Minibinder variants against a bacterial nucleotidyl transferase domain protein

The starting design is an 88-residue helical minibinder that lays its fourth helix across helix and strand residues of its target, a bacterial polymerase nucleotidyl transferase domain-containing protein. Every structure here is computed, and every verdict on binding is a prediction from a modeled interface rather than a measurement.

Target sequence: MISEQTIQQAAHLLGEAAKPAKVILFGSYARGDARESSDLDFLVIEPELRDKFNEMVRLRQVLRPLRVPVDILVYSQEEINQQQGACSTAVYWALREGRVLYDTAH

Starting binder sequence: SMSIEELKRRFYELFRRLMESEDDAEVRRLARQLAVVARQLFLKAELPGLKQFERAYREAMASGEPEALRDFFAALKTLVTFYIPAKQ

Predicted starting complex, target first:
């Protein structure tokens, strides 16, 4: 099981690498029902996003030293705004039930 | 041709093998197979960003580093998981 300290450290690293950004923990670790095989699930919201795949790769590389299993979703603020009326299940749950662990996306 | 569900199953099988392999040549072979399956998923599920995928894949392959391929496909696995949800 991944500790709360490691989760906070991961969120901080993601936030510092992506800032200005909002980092939201969601999924089983946010719900409190994580199992030993569970991945950490993060939603990272950035004001602007030019290349989603490259940013997802870059942020994954930032977490590599922690050696934890993660899923990192990256959305621009505009994409989040567009999804408020037609949100995907993952984004909807992250925005509704997620834990905001880093927030400089003002 | 394979269904989206069969393509997802094949994707996860190859992904697991790629992440577990300690053989650089095997990682590169698996990456090529995985890219074919991923391309089929983009087309069949009508996912946005196929050009971005192709560009990022070429960059990861050109780097010559197996960790770059692992990072790329781990990011792609996240996209496949959350953009192509399982049917009920």
């Amino acid at each position: 099981m991944i500790s709360e300290q490691t989760i906070q450290q991961a969120a901080h690293l993601l936030g510092e690498a992506a800032k200005p950004a909002k980092v939201i923990l969601f999924g089983s670790y946010a719900r409190g029902d994580a199992r030993e095989s569970s991945d950490l699930d993060f939603l990272v919201i950035e004001p602007e996003l030019r290349d989603k795949f490259n940013e997802m790769v870059r942020l994954r590389q930032v977490l590599r030293p922690l050696r934890v299993p993660v899923d990192i979703l990256v959305y621009s603020q505009e994409e989040i705004n567009q999804q408020q009326g037609a949100c995907s299940t993952a984004v909807y749950w992250a925005l509704r039930e997620g834990r905001v662990l880093y927030d400089t996306a003002h | 041709s394979m269904s989206i569900e069969e393509l997802k199953r094949r994707f996860y099988e190859l992904f697991r093998r790629l992440m577990e392999s300690e053989d650089d040549a095997e990682v590169r072979r698996l990456a090529r197979q995985l890219a074919v399956v991923a391309r089929q998923l983009f087309l069949k599920a009508e996912l946005p960003g196929l050009k971005q995928f192709e560009r990022a894949y070429r960059e990861a392959m050109a780097s010559g580093e197996p960790e770059a391929l692992r990072d790329f496909f781990a990011a792609l696995k996240t996209l496949v998981t959350f953009y192509i949800p399982a049917k009920q």

The binder's Phe42, Phe53, Leu76 and Leu79 gather around target Phe53, while binder Thr78 and Phe82 reach the strand carrying target Asp71 and Leu73. Salt bridges join binder Arg55 to target Asp51, binder Asp71 to target Arg64, and binder Lys77 to target Asp39 and Asp71. Both chains have a Phe53 and an Asp71. Mutations always belong to the binder, and each trial is compared with the parent sequence, the best design so far.

1. What happens when T78H puts a ring on the fourth helix? Prediction: the variant binds far worse. Binder Thr78 rests against target Met56, Asp71 and Leu73 and hydrogen bonds to that aspartate. With histidine, the binder cannot be placed reliably. The ring is probably too large for this spot, and threonine stays.

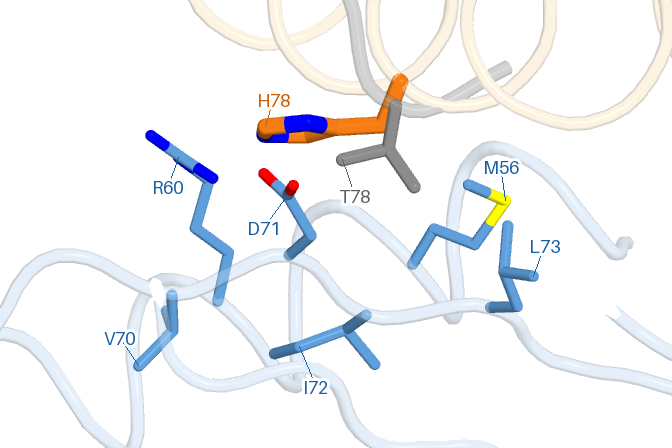
T78H, with the old side chain in gray, the new one in orange, and target residues including Met56, Asp71 and Leu73 in blue. Dashes in these pictures mark polar contacts in a single prediction; the discussion ignores those that don't recur across predictions.

2. How do L79I and Y83L fare together? Prediction: the pair outperforms the parent sequence in silico. Binder Ile79 keeps leucine's contact with target Phe53 and adds Met56. In the binder's closing loop, Leu83 only grazes target Tyr75 and Ser88, giving up tyrosine's packing and hydrogen bond with Tyr75. The added hydrophobic contact may outweigh that loss, but neither mutation is tested alone. Both carry forward.

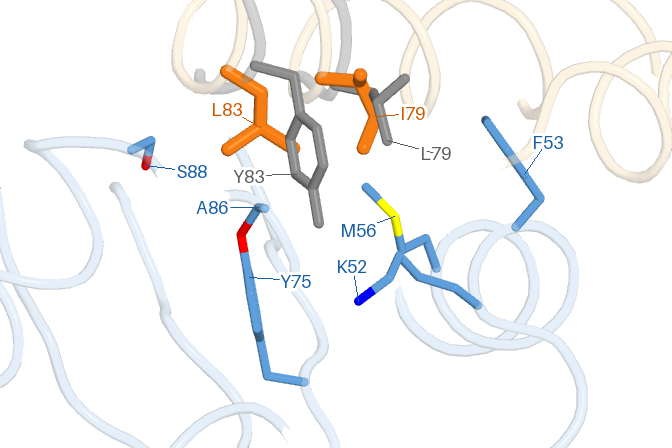
L79I and Y83L, with target Phe53, Met56, Tyr75 and Ser88.

3. What about T78I with L83F? Prediction: a large loss, and the pair is dropped. No dependable pose shows what replaces binder Thr78's contacts or Leu83's light touch. Isoleucine branches like threonine but has no hydroxyl to offer target Asp71, a plausible cause, though the phenylalanine may contribute.

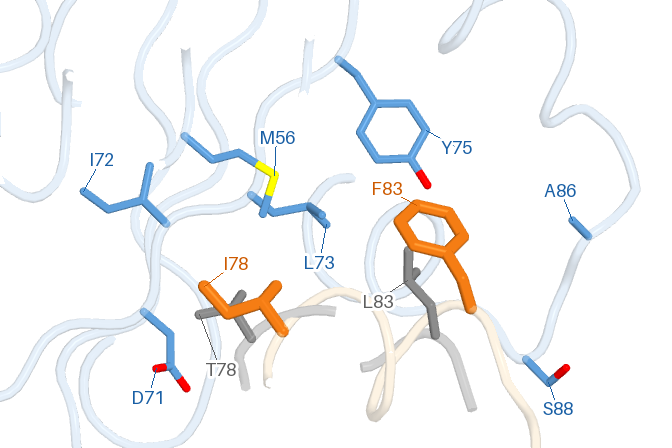
T78I and L83F, with target Met56, Asp71, Leu73 and Tyr75.

4. Where do D71P and L76K take the design? Prediction: affinity decreases sharply, so neither is kept. In the parent sequence, binder Asp71 hydrogen bonds to target Gln61 and pairs with Arg64, while binder Leu76 lies against target Phe53. The variant's placement is uncertain. Proline could disturb the helix, and lysine brings charge to a hydrophobic patch, so either might be responsible.

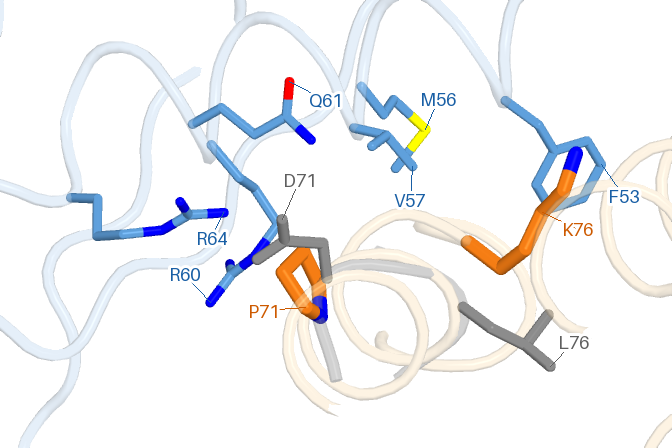
D71P and L76K laid onto the parent's pose, near target Phe53, Gln61 and Arg64.

5. What follows when R55F and D71H replace two charged residues? Prediction: a much weaker binder is expected, and the parent sequence stands. The variant has no convincing pose. Neither replacement supplies the charge behind the original salt bridges to target Asp51 and Arg64, which may explain the result.

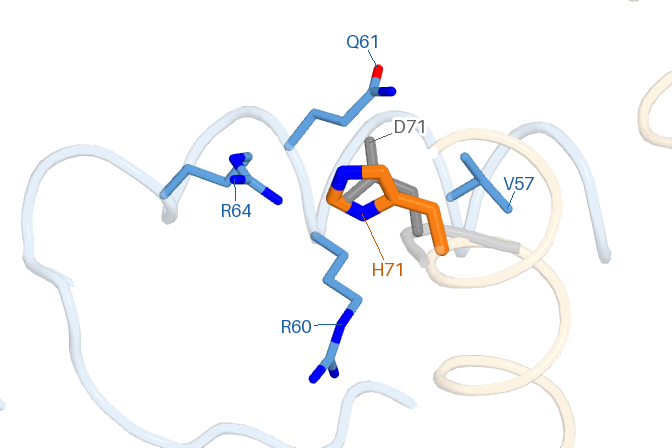
D71H, with target Arg60, Gln61 and Arg64.

6. How does A75R compare? Prediction: it underperforms in silico and is set aside. Binder Ala75 touches target Met56. Arginine also reaches Val57, but brings its positive charge close to target Arg60. The binder shifts, its Pro48 meeting target Tyr75, Glu79 and Gln83, while its Phe42 packing, Arg55 salt bridge and Asp71 hydrogen bond disappear. Bulk and repulsion both seem likely causes.

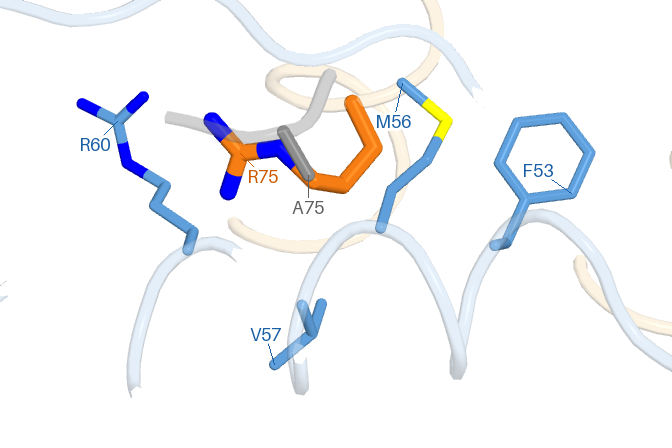
A75R, with target Met56, Val57 and Arg60.

7. And an uncharged side chain there, A75I? Prediction: this binds worse than the parent sequence, so alanine remains. Isoleucine extends beyond target Met56 to Phe53, Val57 and Arg60, and binder Ala56 now meets target Phe53. Yet binder Ile79 loses target Met56, and binder Asp71 loses its hydrogen bond to target Gln61. A larger residue here apparently gains contacts at its neighbors' expense.

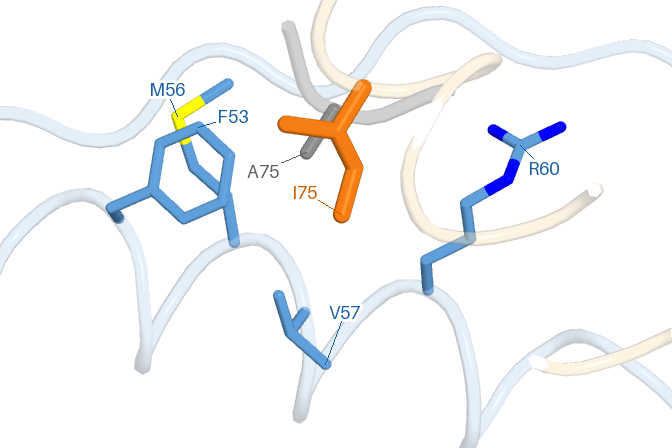
A75I, with target Phe53, Met56, Val57 and Arg60.

8. What do G49D and A75Y do together? Prediction: affinity decreases steeply, and both are discarded. Binder Gly49, in a loop, only skims target Phe53, and binder Ala75 sits against target Met56; the new contacts cannot be trusted. Crowding by tyrosine would fit the other results at position 75, although the aspartate may also cost something.

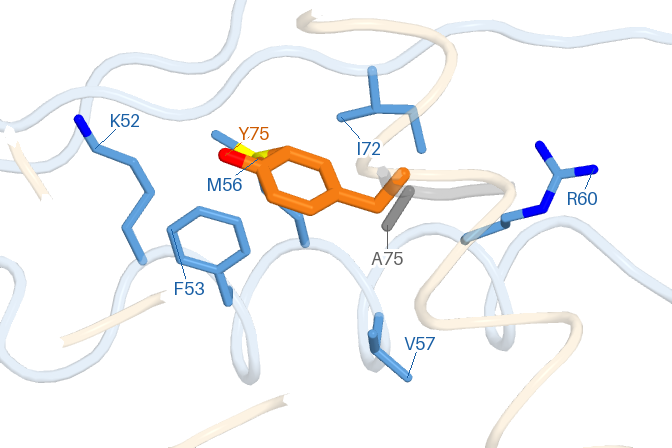
A75Y, with target Phe53, Met56, Val57 and Arg60.

9. How does F53V fare alongside D71P? Prediction: the pair underperforms badly in silico and is dropped. Binder Phe53 ordinarily meets target Phe53, and binder Asp71 engages target Gln61 and Arg64, but this variant finds no reliable placement. Proline in a helix is again suspect, though it has not been isolated.

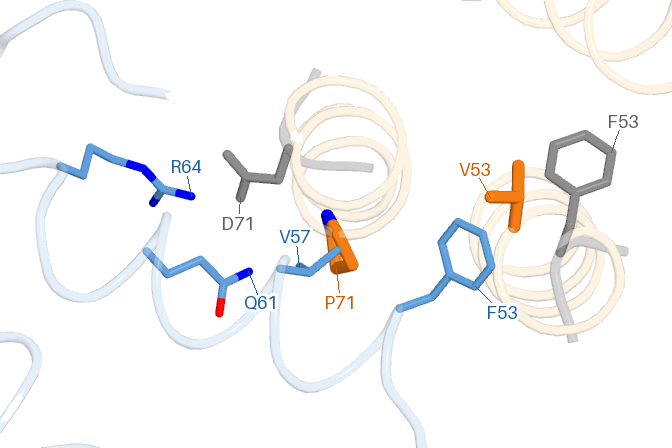
F53V and D71P overlaid on the parent's pose, with target Phe53, Gln61 and Arg64.

10. What does F53L do on its own? Prediction: affinity is essentially unchanged, and the parent sequence is retained. Leucine still touches target Phe53, although binder Leu76 loses its contact with that ring. An aromatic side chain therefore seems optional at binder position 53.

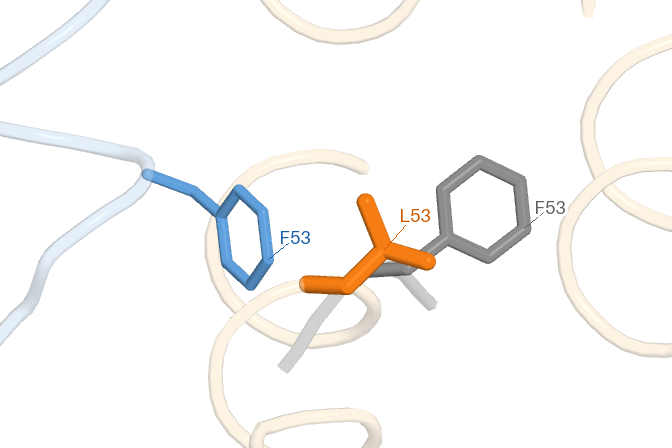
F53L beside target Phe53.

11. With L79I and Y83L now in place, how does T78H behave? Prediction: once more, a large loss. Threonine's packing and its hydrogen bond to target Asp71 give way to an unresolved pose. The nearby mutations do not appear to make room for histidine, so binder Thr78 stays.

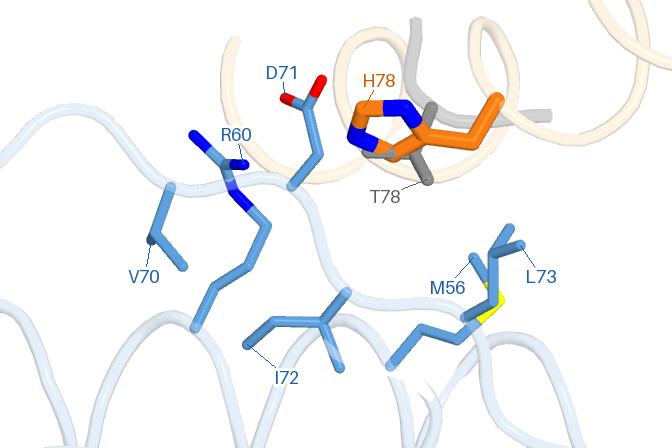
T78H, with target Met56, Asp71 and Leu73.

12. What comes of Q52Y, on the third helix? Prediction: a weaker binder is expected, and glutamine is kept. Binder Gln52 leans on target Phe53, whereas tyrosine only brushes Phe53 and Asp51. That looser fit may matter, but binder Asp71 and Ala75 gain packing with target Gln61 and Val57, respectively, so the contacts do not fully explain the result.

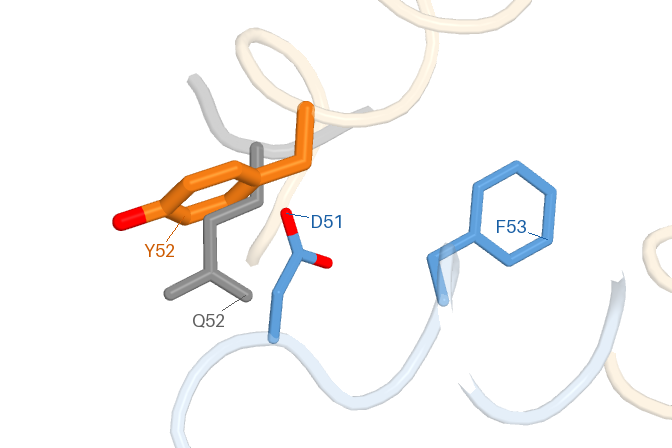
Q52Y, with target Asp51 and Phe53.

13. What if A74G removes a methyl group? Prediction: affinity increases greatly, and this becomes the parent sequence. Binder Ala74 presses against target Arg60, which glycine scarcely reaches. Binder Ala75 gains target Phe53 and Val57, while binder Phe42 and Phe53 lose target Phe53. Glycine usually costs helix stability, but here it may let the helix settle more closely against the target.

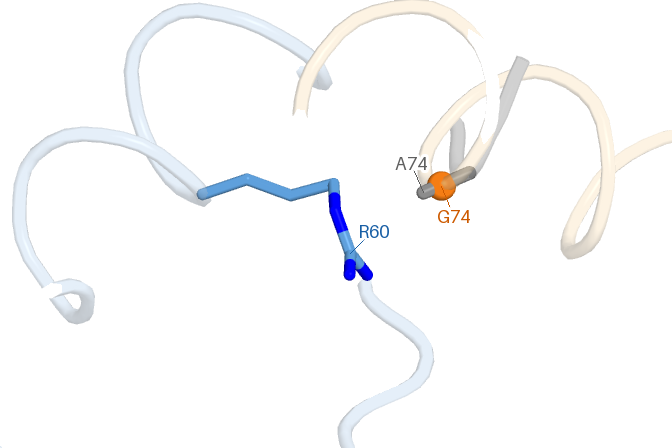
A74G beside target Arg60.

14. How do F72W and G74S compare with this new parent sequence? Prediction: the variant binds far worse and is not kept. Binder Trp72 contacts target Phe53 as phenylalanine does, and binder Ser74 restores packing with target Arg60. Those contacts alone show no obvious fault. Added bulk at either position may hold the helix away.

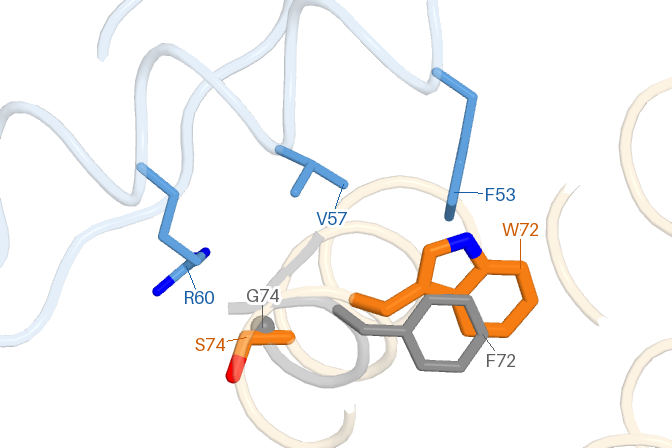
F72W and G74S, with target Phe53, Val57 and Arg60.

15. What about two tryptophans, T78W and F82W? Prediction: a heavy loss, so neither carries forward. In the parent sequence, binder Phe82 nestles among target Phe26, Asp41, Asp71, Leu73 and Ala90, a helical turn from binder Thr78 and its hydrogen bond. The variant yields no credible pose, perhaps because the larger rings overfill this area.

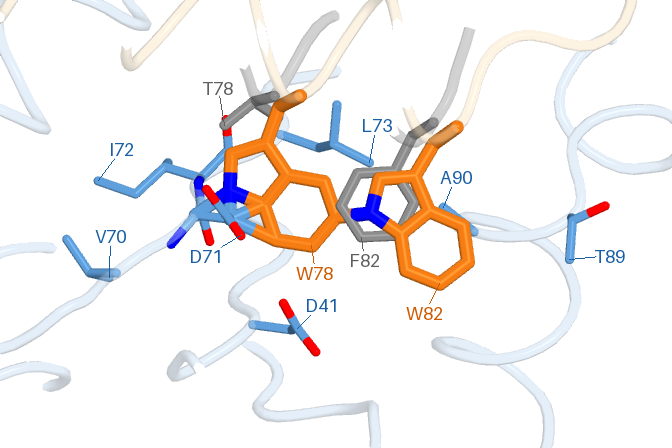
T78W and F82W, with target Asp41, Asp71, Leu73 and Ala90.

16. What does L76K do alone? Prediction: a much weaker binder is expected, and leucine stays. Binder Leu76 sits against target Phe53, and with lysine the complex becomes uncertain. This time no proline shares the blame, suggesting that a charged side chain suits this hydrophobic position poorly.

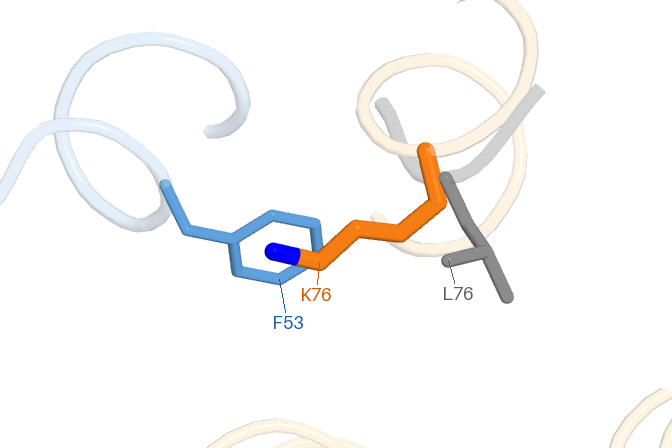
L76K superimposed on the parent's pose, beside target Phe53.

17. Where does F72V lead? Prediction: a gain, and valine joins the parent sequence. Binder Val72 keeps phenylalanine's contact with target Phe53 and adds Val57. Binder Phe53 regains target Phe53, and binder Gln52 meets target Asp51. The smaller hydrophobic side chain seems to let its neighbors fit more closely.

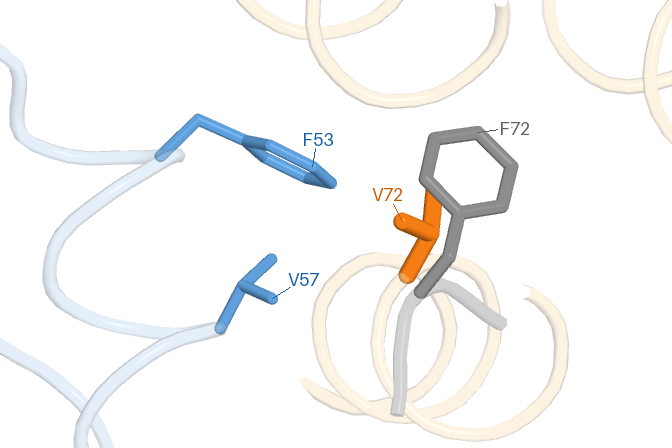
F72V, with target Phe53 and Val57.

18. What is the effect of A56S with E67F? Prediction: the variant binds about as well as the parent sequence, which is retained. Binder Ser56 touches target Phe53 as alanine does, and binder Phe67 lies against target Arg64 as glutamate does. Both positions appear tolerant, although opposing effects could cancel.

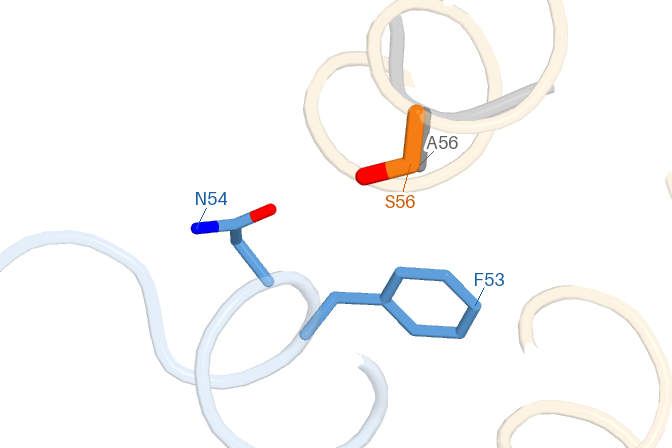
A56S, with target Phe53 and Asn54.

The best design overall comes from trial 17 and carries F72V, A74G, L79I and Y83L. It is predicted to bind far better than the start, and its interface is modeled with confidence.

Final binder sequence: SMSIEELKRRFYELFRRLMESEDDAEVRRLARQLAVVARQLFLKAELPGLKQFERAYREAMASGEPEALRDVFGALKTIVTFLIPAKQ

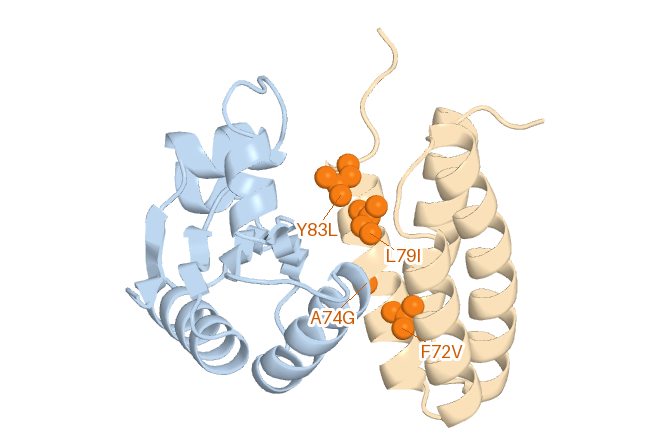
The whole final complex, with the target in pale blue, the binder in pale orange and side chains that differ from the start as orange spheres.

So what does this target want? The predictions favor a closely seated fourth helix, with binder Val72, Ala75, Leu76 and Ile79 covering the hydrophobic patch of target Phe53, Met56 and Val57, and binder Gly74 leaving room for target Arg60. Against the target's strands, they favor binder Thr78, compact and able to hydrogen bond, together with the ring of Phe82. The best design also keeps the salt bridges from binder Asp71 to target Arg64 and from binder Lys77 to target Asp39 and Asp71, though neither binder residue is mutated alone. Binder positions 53, 56 and 67 appear to allow some latitude.

On the binder, the predictions argue against larger residues at 75, lysine at 76, histidine at 78 and tyrosine at 52. Paired mutations also caution, less directly, against proline at 71, other replacements of Thr78, and extra bulk at 72, 74 or 82.